# Fitting a nanobody to the anti-sigma B factor antagonist

A phenylalanine sits in a loop of the anti-sigma B factor antagonist from Streptomyces, an aromatic ring with acidic residues nearby. What should a nanobody offer such a surface? Every structure and outcome here is a computed prediction, and none is an experimental measurement.

The target sequence: MPSFDVHVSDLLERTVVTVTGELDFDTCPRVTRVTDAVHIRNRTLCLDLAGVPFLDASGLGLLQGLHRHTDAQGGLLLLSGLQAQPRRVLELTGTRTQFRVTTARLGTTAHLPPHHASP

The starting nanobody, our first baseline: QVQLQESGGGLVQAGGSLRLSCAASGYTSGIVSTGWYRQAPGKEREFVAAILIDGSTYYADSVKGRFTISRDNAKNTVYLQMNSLKPEDTAVYYCAADRLIRGPLSKYWGQGTQVTVSS

Folding the sequences together gives this model.
Amino acid sequence: MPSFDVHVSDLLERTVVTVTGELDFDTCPRVTRVTDAVHIRNRTLCLDLAGVPFLDASGLGLLQGLHRHTDAQGGLLLLSGLQAQPRRVLELTGTRTQFRVTTARLGTTAHLPPHHASP
Amino acid sequence: QVQLQESGGGLVQAGGSLRLSCAASGYTSGIVSTGWYRQAPGKEREFVAAILIDGSTYYADSVKGRFTISRDNAKNTVYLQMNSLKPEDTAVYYCAADRLIRGPLSKYWGQGTQVTVSS
């Protein structure tokens, strides 16, 4: 079975949800179940997508829904680790600017300078 | 409404080749991604390959180097060339398209075509 995984890490000022595998019709419900259980009121939720090589329409819908949910709770959604295909989907659909995207590593050892931010 | 029709499946010996076709009809403007998924008996559906409207292509690791996705815009048809086929490639192959219309990205599925690779 291809590995798909969702982990939650509670840090002092934010919650990090780390996803590994493809975000598609079959896997998005597993992420939603996790994120529905996370307390995001007035907090930053970081969705770490460094392990996500592929994202389809269901995955985009998940991101947009999570953005609305965190916004409604007074929180903030950050996306990190966007790979080429997910980034390109956001660009082609005109949704890239709806999300706060960072290249900074969150909750992990930083091996790259912080100035590698996407334009 | 988009309709997707797959063709080109069949029985082939290991090491052989097949080309799948996915013809799109109906309201096809706004398709931003077309791709292939597969589902073997008793397994979850998995991503195989996608081609985005800008021509960029993406592949699952298990098929890189053996499968090639391409598009003929004049025919509204996407192809999956499958070379060096292995018994583990046996599955129903589904075409899927992601279409941007007013607001959300919508996903459309074909009905599937069987590929069977005998050893």

Residues are numbered sequentially along each chain, without an antibody scheme. Replacements are always in the binder, and the baseline is the best design so far.

## Tyr58→Asp and Lys107→Asn

What happens with Tyr58→Asp in CDR2 and Lys107→Asn in CDR3? The mutant comes out behind in the prediction. Neither it nor the baseline docks reliably, so contacts cannot explain why.

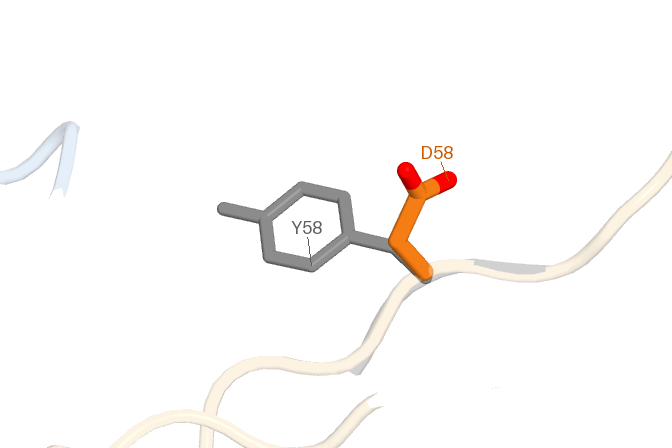
Tyr58→Asp with the old binder laid onto the new pose, the old side chain gray and the new orange; target residues, blue in close-ups, are too distant to appear. In every panel, a dashed line is a polar contact in that particular model; some don't hold up in repeat predictions, and the text doesn't count them.

## Leu52→Phe and Asp98→Trp

Do two aromatic replacements help, Leu52→Phe in CDR2 and Asp98→Trp in CDR3? The pair is inferior by the score. The rings offer more surface to bury, but the model still finds no convincing placement.

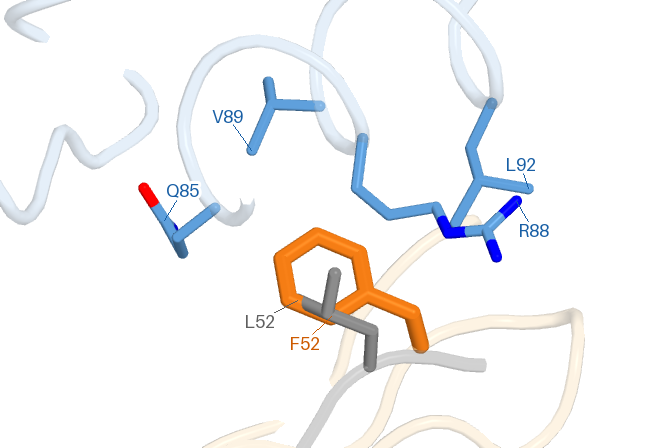
Leu52→Phe beside target Gln85, Arg88, Val89 and Leu92.

## Lys107→Gln

How does Lys107→Gln fare? It comes out far ahead in the prediction and becomes the baseline. The nanobody now takes a defined position, with its Gln107 hydrogen bonding to Asp56 in a target loop. Lysine might seem the natural partner for an aspartate, so the amide's reach and geometry probably matter more than charge.

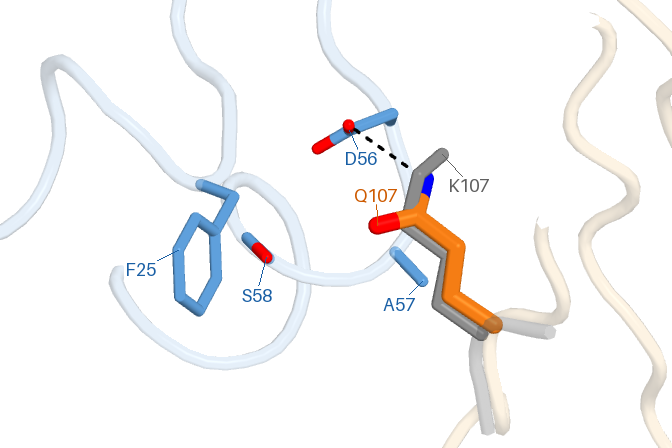
Lys107→Gln beside target Phe25, Asp56, Ala57 and Ser58.

## Leu52→Asn and Leu100→Tyr

What follows from Leu52→Asn with Leu100→Tyr in CDR3? The combination is predicted to be very harmful. In the baseline, binder Leu52 rests against target Arg88 and Leu92, and binder Leu100 against target Thr93. The mutant has no dependable pose. These helical contacts may favor aliphatic side chains, though neither replacement can be blamed alone.

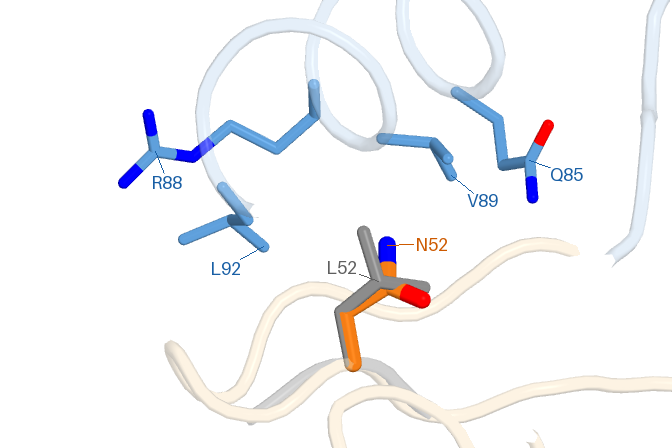
Leu52→Asn laid onto the earlier pose, near target Arg88 and Leu92.

## Gln107→Gly

What does Gln107→Gly do? It comes out far behind in the prediction. Glycine has no side chain to reach target Asp56, and the docking becomes uncertain, which suggests that this hydrogen bond helps position the binder.

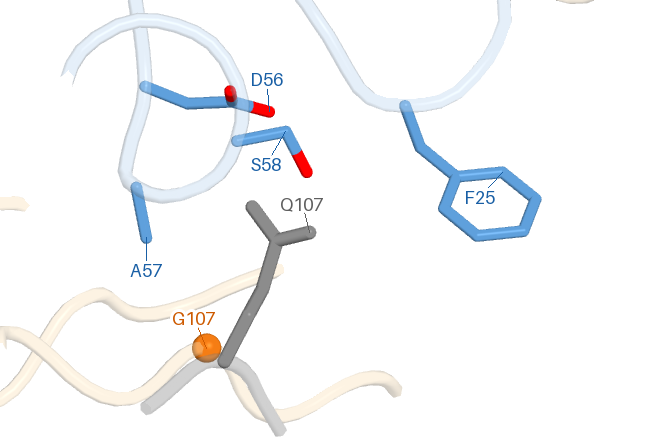
Gln107→Gly beside target Phe25, Asp56, Ala57 and Ser58.

## Asp54→Gly and Leu105→Gly

How about Asp54→Gly in CDR2 with Leu105→Gly in CDR3? The mutant is far inferior by the score. Binder Asp54 forms a salt bridge with target Arg88 and touches Leu92, while binder Leu105 nestles against target Ala57, Leu60 and Thr93. Two glycines remove those side chains and add flexibility, plausibly explaining why no clear pose remains.

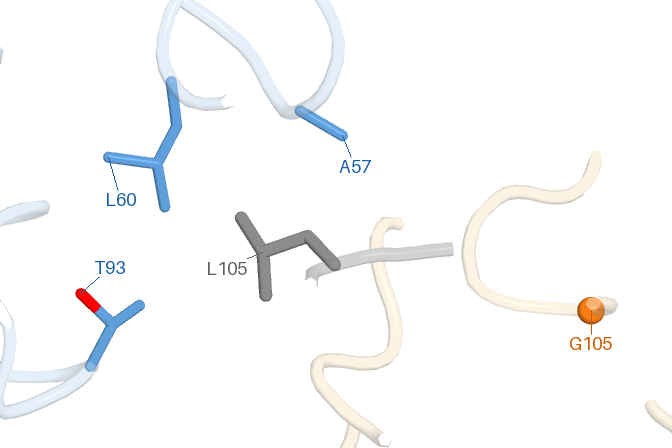
Leu105→Gly laid onto the earlier pose, near target Ala57, Leu60 and Thr93.

## Leu52→Phe

What does Leu52→Phe do on its own? It is predicted to be strongly harmful. Leucine fits against target Arg88 and Leu92, whereas the phenylalanine mutant cannot be placed with confidence. Both residues are hydrophobic, so size or shape is the likely problem.

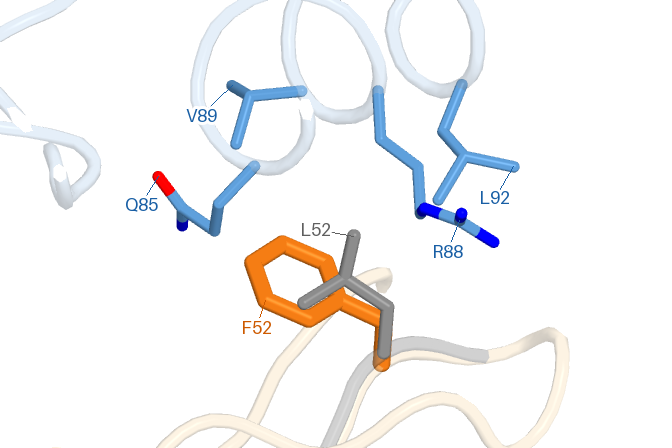
Leu52→Phe with target Gln85, Arg88, Val89 and Leu92.

## Ala50→Phe

Does Ala50→Phe suit CDR2? The mutant comes out far behind in the prediction. Binder Ala50 touches target Phe54, the loop phenylalanine, and enlarging it leaves the pose unresolved. Aromatic rings can stack well, but there is probably little room here beyond a methyl group.

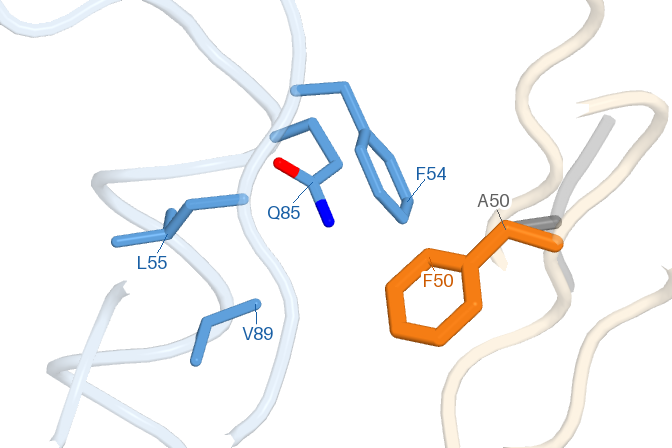
Ala50→Phe beside target Phe54, Leu55, Gln85 and Val89.

## Ile53→Leu and Asp54→Trp

What comes of the neighboring CDR2 replacements Ile53→Leu and Asp54→Trp? They are far inferior by the score. Both original residues contact target Leu92, and the aspartate pairs with target Arg88. The mutant docks differently, with Leu53 against target Arg14 and Trp54 against target Leu11, Val16, Cys46 and Leu78. New hydrophobic contacts need not mean a better design.

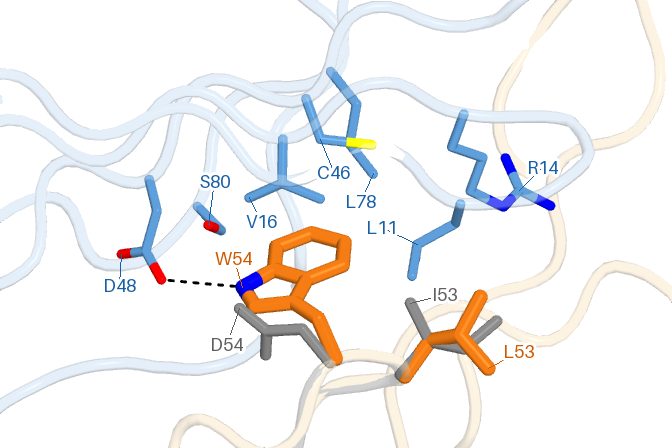
Ile53→Leu and Asp54→Trp with the old binder laid onto the new pose, near target Leu11, Arg14, Val16, Cys46 and Leu78.

## Ser33→Gln and Ile53→Val

How does Ser33→Gln in CDR1 fare alongside Ile53→Val? The pair is predicted to be very helpful, and both enter the baseline. Serine makes no lasting target contact, but glutamine lies against target Phe54 and hydrogen bonds to target Gln85 and the Leu55 backbone. Binder Val53 keeps the contact with target Leu92, and binder Val32 now meets target Leu92 and Thr93. Glutamine's bridge between loop and helix is a plausible cause, although valine may contribute.

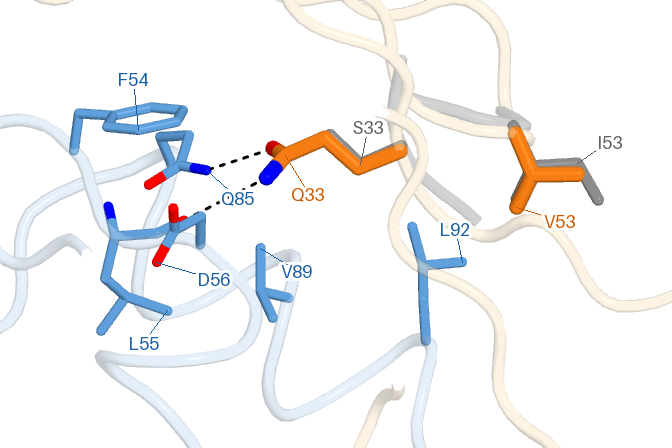
Ser33→Gln and Ile53→Val near target Phe54, Leu55, Gln85 and Leu92.

## Leu52→His and Asp98→His

What about two histidines, Leu52→His and Asp98→His? The mutant comes out far behind in the prediction. Binder Leu52 leans on target Arg88 and Leu92, while binder Asp98 lies against target Asp56 and Ala57, hydrogen bonding to the latter's backbone. With histidines the placement is unreliable, perhaps because the ring fits poorly at one or both positions.

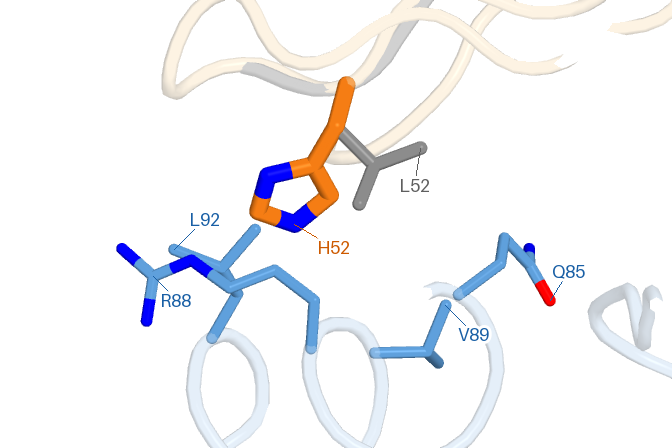
Leu52→His laid onto the earlier pose, near target Arg88 and Leu92.

## Tyr58→Glu

How does the design respond to Tyr58→Glu? It is far inferior by the score. The tyrosine covers target Ala84 and Gln85, and with glutamate no trustworthy pose emerges. A flexible, charged side chain is probably a poor substitute for a broad ring against this helix.

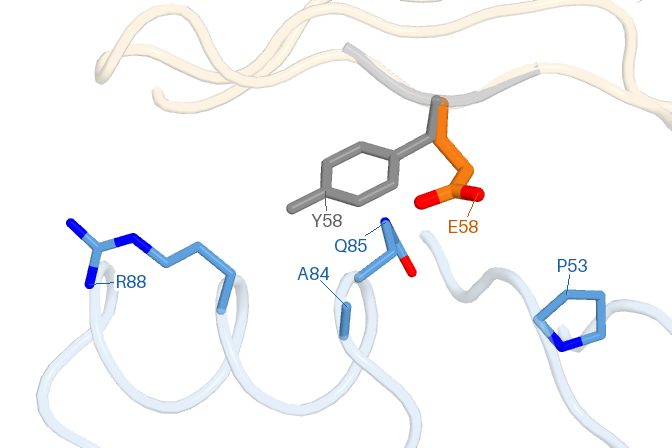
Tyr58→Glu laid onto the earlier pose, near target Pro53, Ala84, Gln85 and Arg88.

## Tyr58→Trp and Pro104→Tyr

What happens with Tyr58→Trp and, in CDR3, Pro104→Tyr? The mutant is superior by the score and becomes the baseline. Tryptophan preserves the packing against target Ala84 and Gln85. Where proline only grazes target Gln64, tyrosine rests against it, and the backbone of binder Gly103 gains a hydrogen bond to the same residue. The new contacts arise in CDR3, but either replacement could account for the gain.

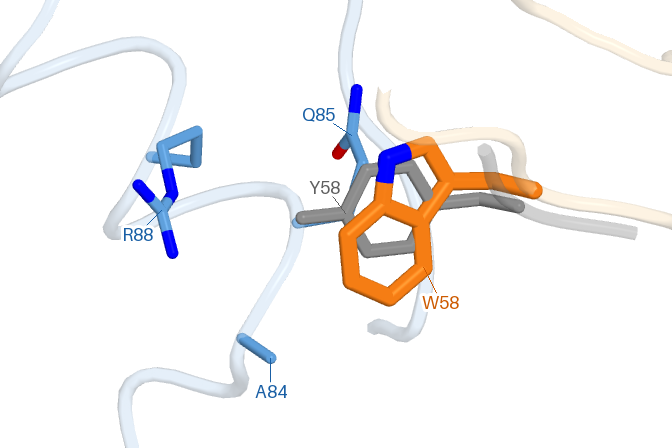
Tyr58→Trp beside target Ala84, Gln85 and Arg88.

## Asp98→Tyr

What is the effect of Asp98→Tyr? It is predicted to be very harmful. Compact aspartate sits against target Asp56 and accepts a backbone hydrogen bond from target Ala57, whereas the mutant lacks a credible pose. Tryptophan and histidine here also belong to losing mutants, consistent with a spot that suits a small acceptor.

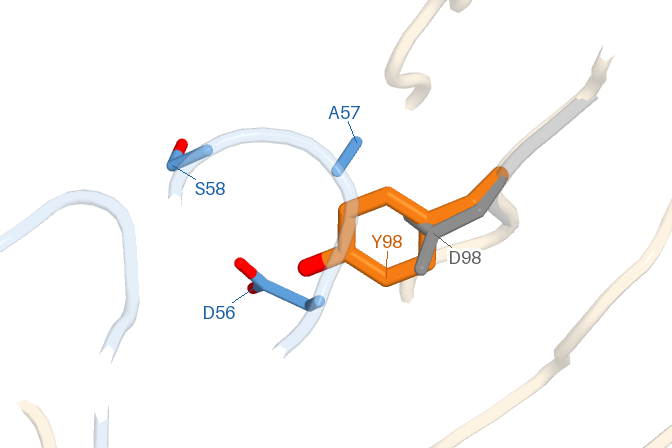
Asp98→Tyr laid onto the earlier pose, near target Asp56, Ala57 and Ser58.

## Asp54→Ala and Tyr104→His

Where do Asp54→Ala and Tyr104→His leave the design? It comes out far behind in the prediction. Neither new residue holds a target contact, so the salt bridge to target Arg88 and the packing against target Gln64 disappear. Binder Val32 and Gly103 lose their contacts too, although binder Tyr37 gains one with target Asp24. The effect seems to spread beyond the replaced positions.

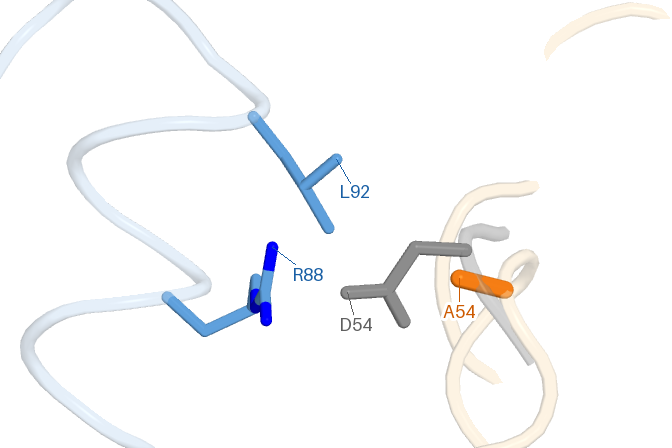
Asp54→Ala beside target Arg88 and Leu92.

## Gln33→Glu and Val53→Ser

How do Gln33→Glu and Val53→Ser compare with the baseline? They are far inferior by the score, and the docking is uncertain. Glutamate resembles glutamine but lacks its hydrogen bond donor, which may upset the links to target Leu55 and Gln85. Serine offers target Leu92 less nonpolar surface than valine does. Either loss could be responsible.

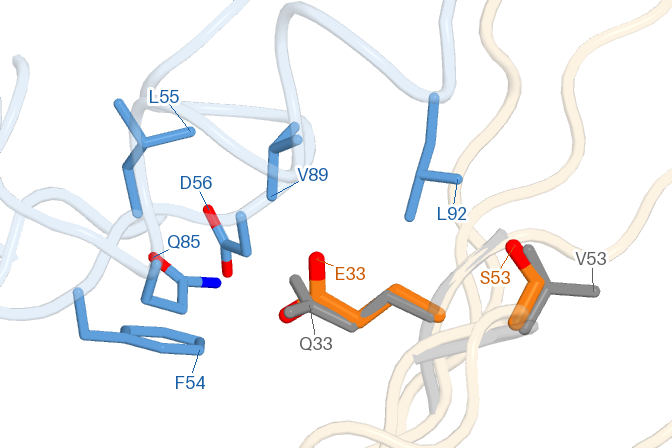
Gln33→Glu and Val53→Ser laid onto the earlier pose, near target Phe54, Leu55, Gln85 and Leu92.

## What this target wants from a binder

The best design carries Ser33→Gln, Ile53→Val, Tyr58→Trp, Pro104→Tyr and Lys107→Gln. It comes out far ahead of the start in the prediction, with a confidently modelled interface.

Its sequence: QVQLQESGGGLVQAGGSLRLSCAASGYTSGIVQTGWYRQAPGKEREFVAAILVDGSTWYADSVKGRFTISRDNAKNTVYLQMNSLKPEDTAVYYCAADRLIRGYLSQYWGQGTQVTVSS

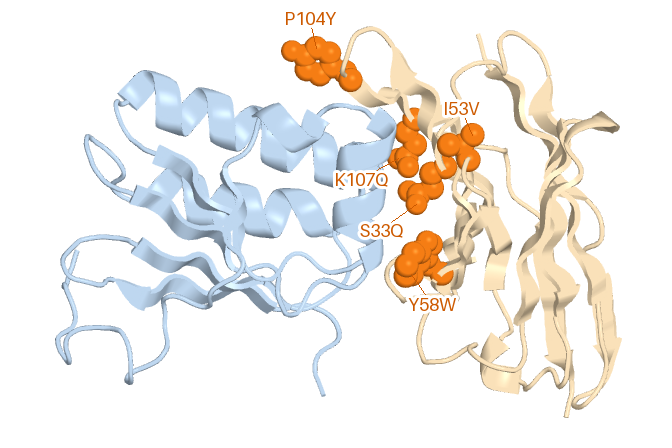
The final complex, with the target pale blue, the binder pale orange and the side chains that differ from the start as orange spheres.

Around target Phe54, the predictions favor a small Ala50 and a hydrogen bonding Gln33 on the binder. Beside target Asp56 and Ala57, they favor the amide of Gln107 and the compact Asp98. The binder's framework also takes part, though no mutant tests it: Tyr37 and Phe47 contact target Phe54, while Glu44 and Arg45 form salt bridges with target Arg30 and Asp26, respectively.

Along the target's helices, the predictions favor aliphatic binder residues at 32, 52, 53, 100 and 105, with Asp54 facing target Arg88. They also favor aromatic rings at 58, over target Ala84 and Gln85, and at 104, against target Gln64. Several of these preferences rest only on paired replacements or modelled contacts.

The clearest things to avoid, each predicted to be very harmful on its own, are bulky rings at binder positions 50, 52 and 98, glutamate at 58 and glycine at 107.